Shaping a minibinder for SecB

The site on SecB, a bacterial protein export chaperone, poses a mixed chemical problem. Its strands and a neighboring helix set nonpolar patches among acidic and polar side chains, so a binder must cover the former without leaving the latter short of water or hydrogen bonding partners.

The target is SecB from Burkholderiales: MQPSPLQLLQCCFESVNVVAVPDFDNSQRDSSFVFNPTGMEMSSETAVQDLGGDKEWCDYAIRLVVGFEPKQPNATPYRGQLALQGMVRMHGAKTLLERKQLAVVNGVSLMYGVARDMVCTLTSRGVHGQMLLPTLNFRSLAESVALDDAQAPPAAELKDKPKPAAKARKKTKT

The starting binder has 68 residues: NERFWIFSKSPSPRWRELRERLRELSRRRREARNAGDEELFDRLLRELWRVVRQLFRELEGFRFRRRR

Backbone model:
């Protein structure tokens, strides 16, 4: 088995806020299933900064903020927000843009997994029982990276095109 | 509800100062790699990390109550 071309070098919590919804009705929960949060609104914000590297790889700093709230009063057992700061190293890819897209999409997905685990752990002793946040598809961030790249001023730092490493991981489906 | 930021957008003097420092640190890091100075290369990554965390704080919207 080979390591991924993307490596998570740092992942820290900037802040963690999880609060039980006071009037949530636990009698509606099916203990045989993970929460299906149909009444939950998910939100996220991603900030990315290129930290440099060489022709074969680059480091990126990522800030991820994830929020979850009831769509209607008392519709979910918990509400809250988590902010994470991380760093990833991405090897390969055919272009500078693709390398950044892969780093952001997959890097945010890894960091969200850390956030999911924190919420799962914190709520394991919560008054309404354990809650597992849904998995999320971050593929849309690839488009966001591309749009931001198209609007950037003429690049001063990206004079050379990167060459893909001899072995590069493919993009995720989505 | 998703929002995305790349640090190309803020015109503030503080933002520009931090961006210039990032550029300088990135240059020094490339030079350290070319010189084979692995210790300096790693130390400069730590400094880059410290500066970018300040940049995150300067970005409006780091504190989420917003969507799109």

The binder pairs a short strand with the edge of the target's sheet and lays two helices across its face. Each round mutates the baseline, meaning the best design so far. All structures and outcomes here are computed predictions, and none was measured.

Problem 1. Binder Glu2 hydrogen bonds to target Ser140 and touches Leu141. What does asparagine in place of Glu2 do?

Solution. The mutation is predicted to be neutral, and the baseline stays. Asn2 hydrogen bonds to target Ser44 instead, perhaps an even trade of polar partners.

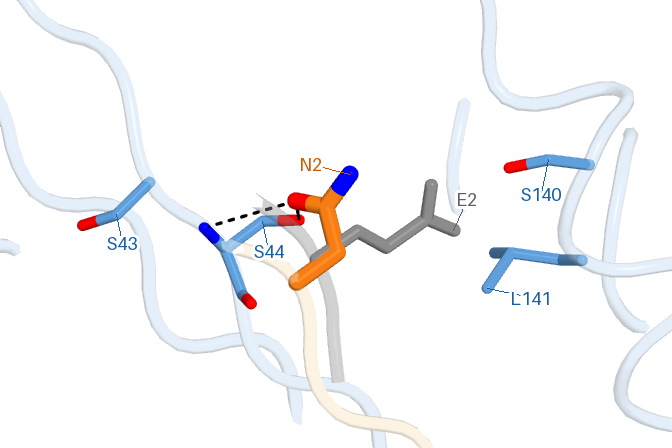
Asparagine in place of Glu2 near target Ser44, Ser140 and Leu141, with the old side chain gray, the new one orange and target residues blue. These views use one predicted model apiece and draw its polar contacts as dashes; a bond that most other predictions lack is treated as absent in the text.

Problem 2. The binder's loop residue Ile6 rests against target Asp148, while its Arg23 has no lasting target contact. What about valine in place of Ile6 and phenylalanine in place of Arg23?

Solution. Predicted affinity hardly changes, so neither is kept. Val6 still reaches Asp148 and Phe23 finds no partner, although the binder shifts and its Phe7 leaves target Ala47.

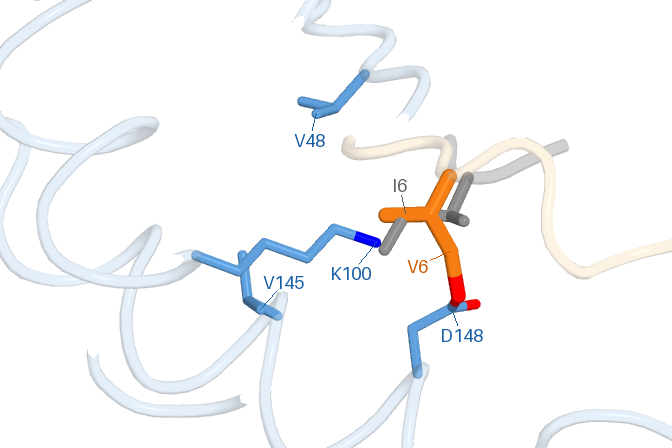
Valine in place of Ile6, near target Val145 and Asp148.

Problem 3. Phe62, in the binder's second helix, has no regular contact with SecB. How does tryptophan in place of Phe62 fare?

Solution. It scores level with the baseline and is dropped. The larger ring also stays clear of the target, which probably explains the result.

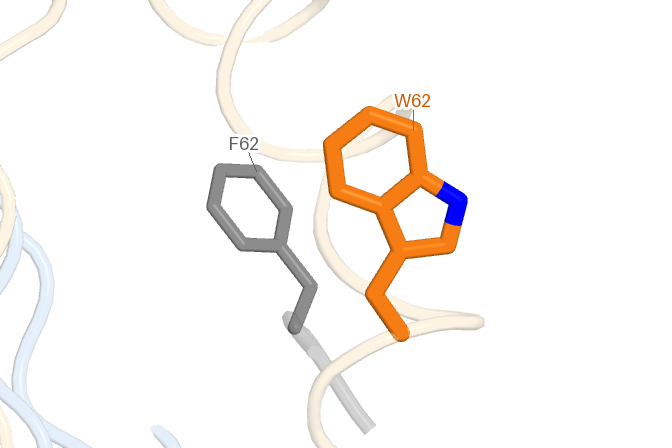
Tryptophan in place of Phe62, with no target residue close enough to draw.

Problem 4. Binder Arg19, in the first helix, hydrogen bonds to target Gln49, and binder Leu48, in the second, touches target Leu51. What follows from tyrosine in place of Arg19 and asparagine in place of Leu48?

Solution. The variant is predicted to bind far more weakly and is discarded. No reliable complex emerges. Tyrosine may fit poorly, or asparagine may spoil a nonpolar contact, but the effects cannot be separated.

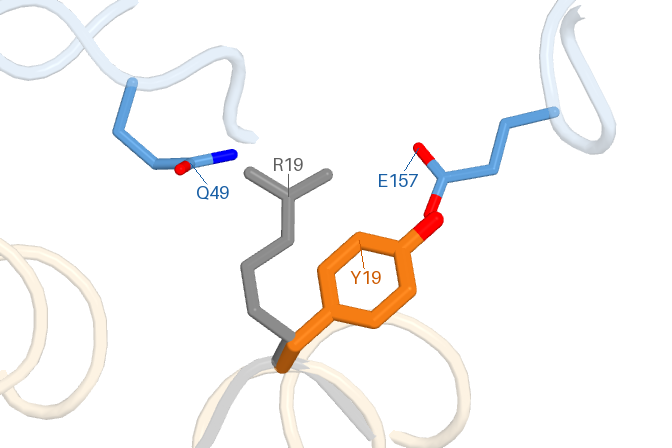
Tyrosine in place of Arg19, near target Gln49 and Glu157.

Problem 5. Binder Glu2 meets target Ser140 and Leu141, and binder Ser26 grazes target Leu51. What happens with leucine in place of Glu2 and alanine in place of Ser26?

Solution. The pair is predicted to be neutral and is not retained. Leu2 lies against target Met42, Ser43 and Leu136, while Ala26 still grazes Leu51. The binder shifts and loses backbone hydrogen bonds to target Ser44 and Thr46, which may cancel any gain from the new packing.

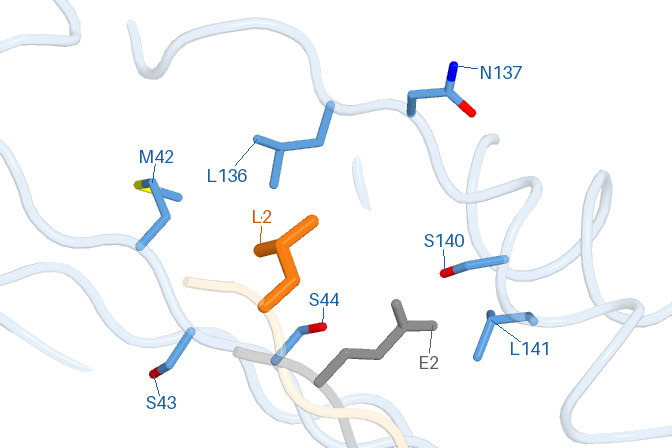
Leucine in place of Glu2, near target Met42, Ser43, Leu136 and Ser140.

Problem 6. Arg33, in the binder's first helix, forms a salt bridge with target Asp54 and leans on Trp57. What is the effect of leucine in place of Arg33?

Solution. Predicted affinity holds steady, and arginine stays. Leu33 keeps the Trp57 contact without the salt bridge, suggesting that this charge pair adds little.

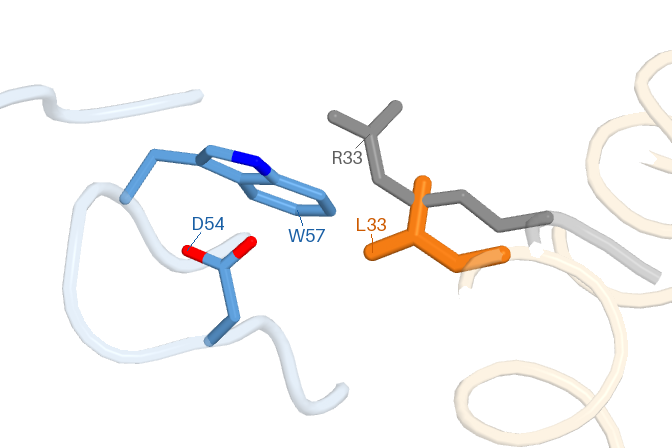
Leucine in place of Arg33, beside target Asp54 and Trp57.

Problem 7. Binder Trp49 covers target Gln10, Ala61, Gln85, Gly86 and Met87, while binder Phe62 has no steady partner. How do asparagine in place of Trp49 and glutamine in place of Phe62 fare?

Solution. Predicted affinity falls steeply, and both are rejected. The binder can no longer be placed with confidence. Losing the broad indole ring is the likelier cause, since asparagine cannot cover the same area, though that mutation is not tested alone.

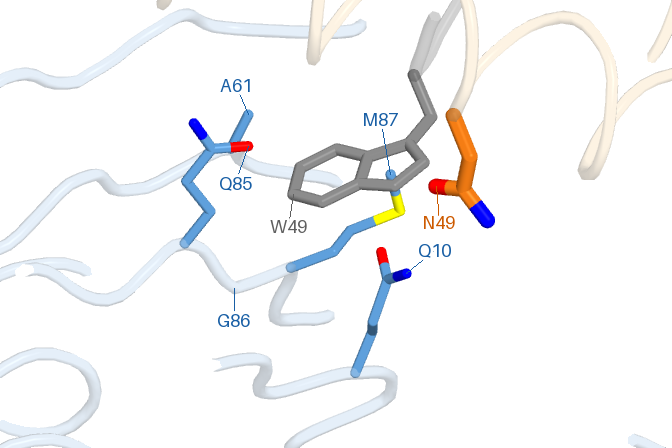
Asparagine in place of Trp49, near target Gln10, Ala61, Gln85, Gly86 and Met87.

Problem 8. The binder's loop residue Lys9 has no lasting contact, and its Arg19 hydrogen bonds to target Gln49. What comes of asparagine in place of Lys9 and glutamine in place of Arg19?

Solution. This design is predicted to bind more tightly and becomes the baseline. Gln19 keeps the bond to Gln49, Asn9 brushes target Pro153, and binder Arg63 gains a salt bridge to target Glu45. An amide can both donate and accept hydrogen bonds, which may suit Gln49, but the credit belongs to the pair.

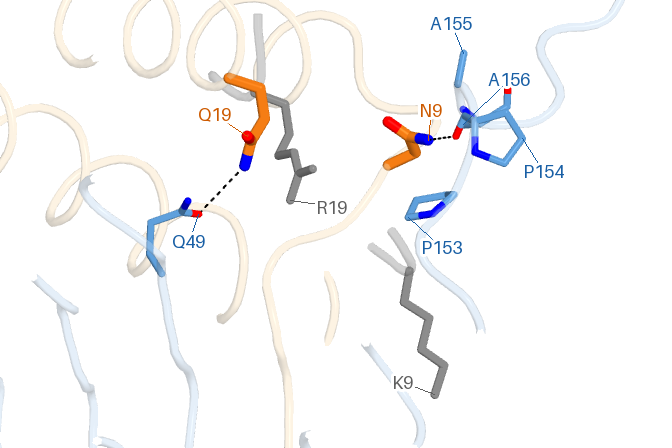
Glutamine in place of Arg19 and asparagine in place of Lys9, with target Gln49 and Pro153.

Problem 9. Binder Glu2 bonds to target Ser140. Binder Arg29 touches target Trp57 and forms a salt bridge with Asp59, close to the target's like-charged Arg89. What about serine in place of Glu2 and leucine in place of Arg29?

Solution. The variant scores far below the baseline and is dropped, with no trustworthy structure to inspect. Position 2 tolerates other replacements, so suspicion falls on leucine's inability to pair with Asp59.

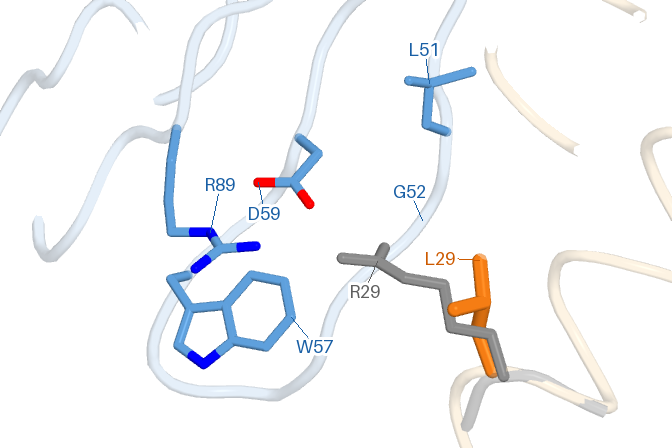
Leucine in place of Arg29, near target Trp57, Asp59 and Arg89.

Problem 10. In the binder's second helix, Leu55 touches target Gln49, and Phe56 sits on target Ala47, Ala61, Ile62, Arg63 and Gln85. What do alanine in place of Leu55 and threonine in place of Phe56 do?

Solution. Together they are predicted to be strongly deleterious, and the baseline stands. The binding geometry becomes uncertain, plausibly because the smaller side chains leave the helix poorly seated on the sheet.

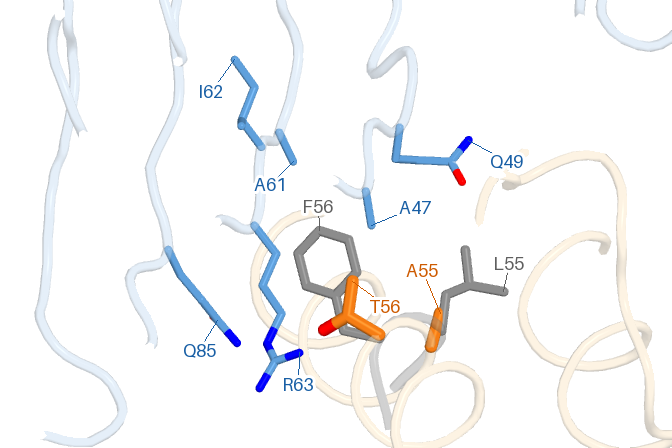
Threonine in place of Phe56 and alanine in place of Leu55, near target Ala47, Gln49 and Ala61.

Problem 11. Binder Gln19 and Arg53 hydrogen bond to target Gln49 and Gln85, respectively. What follows from tyrosine in place of Gln19 and asparagine in place of Arg53?

Solution. The design is predicted to bind much worse and is set aside. It has no dependable placement, just like the earlier variant carrying Tyr19. That hints that the ring is unsuitable, but Asn53 may also be too short to reach Gln85.

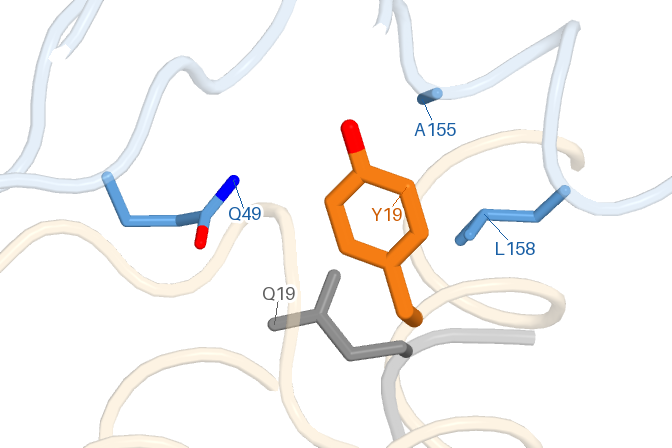
Tyrosine in place of Gln19, near target Gln49, Ala155 and Leu158.

Problem 12. Binder Leu55 still meets target Gln49, and binder Phe56 the patch around target Ala61. How do alanine in place of Leu55 and glutamine in place of Phe56 fare?

Solution. Predicted affinity falls, so neither is kept. Ala55 scarcely reaches Gln49, and Gln56 retains only target Ala47 and Arg63. The binder shifts, losing contacts with target Trp57 and a hydrogen bond to Glu45. Reduced nonpolar packing is a likely cause.

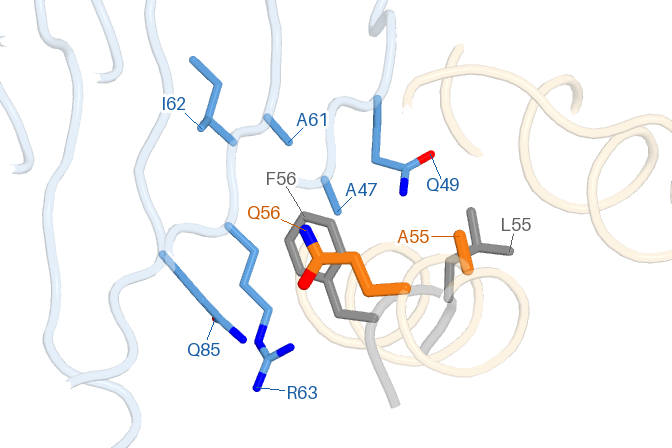
Glutamine in place of Phe56 and alanine in place of Leu55, near target Ala47, Gln49 and Arg63.

Problem 13. Phe4, on the binder's strand, lies among target Thr46, Val48, Leu141, Ser144 and Val145. What does isoleucine in place of Phe4 do?

Solution. It scores about even with the baseline, and phenylalanine stays. Ile4 keeps Thr46, Leu141 and Ser144. The binder shifts, gaining a hydrogen bond to target Glu41 and losing a salt bridge to target Arg63. A smaller nonpolar side chain seems adequate here.

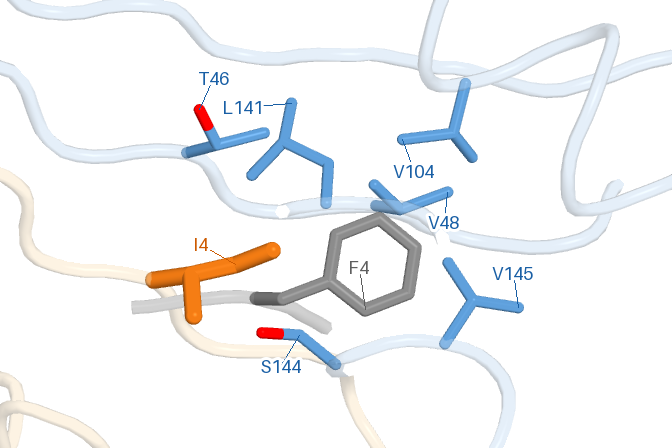
Isoleucine in place of Phe4, among target Thr46, Val48, Leu141 and Ser144.

Problem 14. Binder Phe4 sits between the target's sheet and helix, and binder Arg29 meets target Trp57 and Asp59. What happens with isoleucine in place of Phe4 and leucine in place of Arg29?

Solution. The pair is predicted to bind far more weakly and is discarded. No convincing complex is found. Because Ile4 alone is neutral, the result points to Leu29, probably through loss of the salt bridge to Asp59.

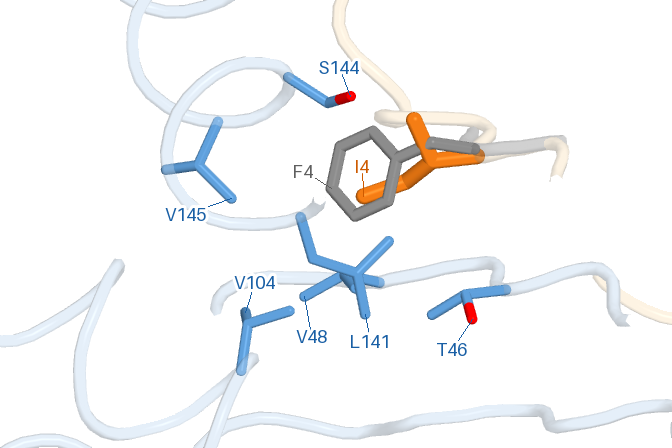
Isoleucine in place of Phe4, with target Thr46, Val48, Leu141 and Val145.

Problem 15. The binder's loop residue Phe7 and helical Leu55 both press against target Gln49. What comes of methionine in place of Phe7 and glutamine in place of Leu55?

Solution. Predicted affinity rises, and both enter the baseline. Gln55 hydrogen bonds to Gln49, while Met7 has no settled contact. The binder shifts, and its Trp5 loses a hydrogen bond to target Glu45. Giving Gln49 a polar partner instead of nonpolar neighbors may explain the gain, though neither mutation is isolated.

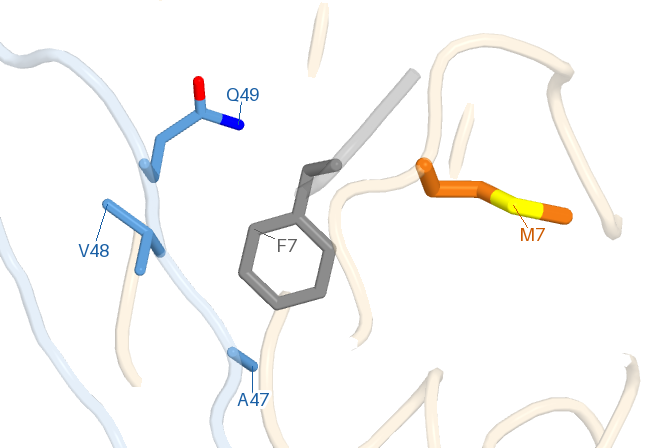
Methionine in place of Phe7, near target Ala47, Val48 and Gln49.

Problem 16. Binder Ile6 now only skims target Asp148. What is the effect of phenylalanine in place of Ile6?

Solution. The mutation is predicted to be beneficial and is carried forward. Phe6 rests on target Leu147 and Asp148, while binder Phe4 gains Asp148 and loses target Leu141. The larger ring probably reaches helix surface that isoleucine and valine cannot.

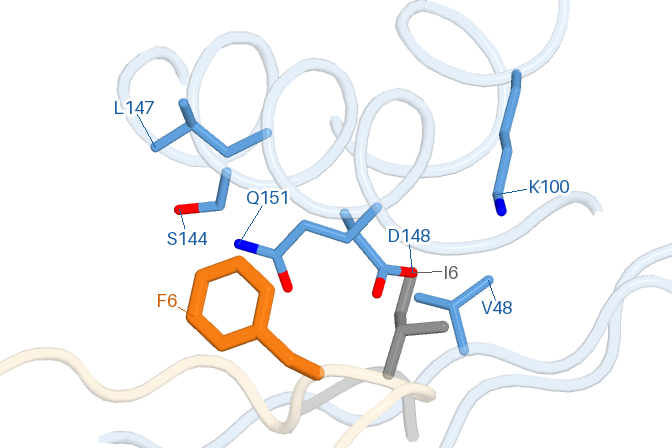
Phenylalanine in place of Ile6, near target Leu147, Asp148 and Gln151.

Problem 17. Binder Ser26 grazes target Leu51, and binder Arg53 both touches and hydrogen bonds to target Gln85. What about lysine in place of Ser26 and glutamine in place of Arg53?

Solution. The variant scores above the baseline and replaces it. Lys26 lies along Leu51 and hydrogen bonds to the backbone of target Asp50, while Gln53 keeps the bond to Gln85. Binder Phe56 gains contact with Gln85, and binder Val52 loses Leu51. Lysine's reach may help, but either mutation could contribute.

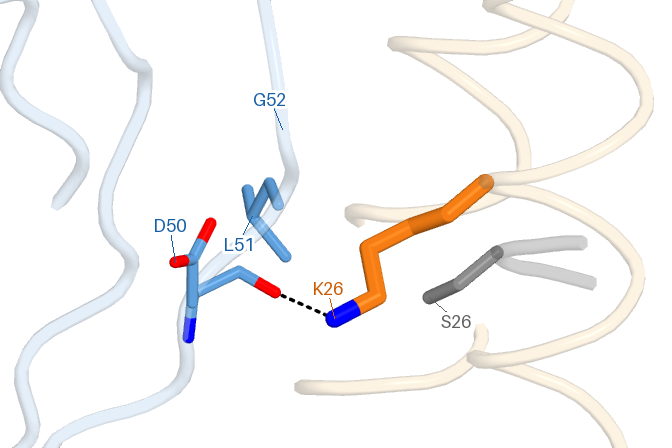
Lysine in place of Ser26, beside target Asp50, Leu51 and Gly52.

This last baseline is the best design, predicted to bind far better than the start: NERFWFMSNSPSPRWRELQERLRELKRRRREARNAGDEELFDRLLRELWRVVQQQFRELEGFRFRRRR

It carries the new residues Phe6, Met7, Asn9, Gln19, Lys26, Gln53 and Gln55, and its interface is modelled with confidence.

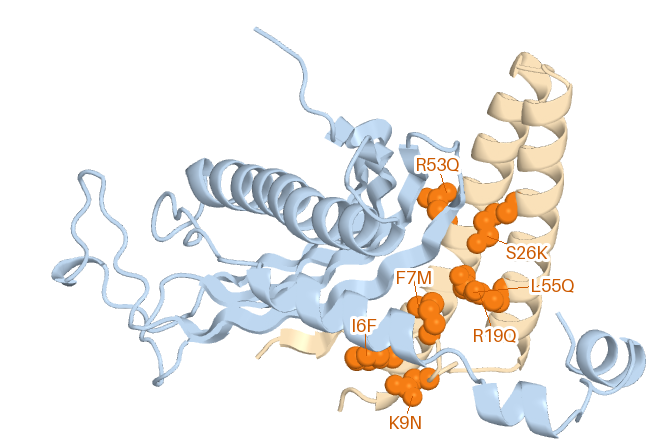
The final complex, with the target pale blue, the binder pale orange and side chains that differ from the start as orange spheres.

What does SecB want from a binder? The predictions favor a strand paired with the backbone of target Ser44 and Thr46, a nonpolar side chain at binder position 4, and an aromatic ring at position 6 against the target's helix. On the sheet, they favor large aromatics at binder positions 49 and 56 around target Ala61, and arginine at binder position 29 facing target Asp59.

With less certainty, since these mutations arrive in pairs, they favor glutamines at binder positions 19 and 55 for target Gln49, glutamine at 53 for target Gln85, and lysine at 26 for the backbone of target Asp50. Binder positions 2, 33 and 62 tolerate the single mutations tried. The changes to avoid, by these predictions, are leucine at binder position 29 and, on the evidence of paired mutations, small polar residues at 48, 49 or 56, asparagine at 53 and tyrosine at 19.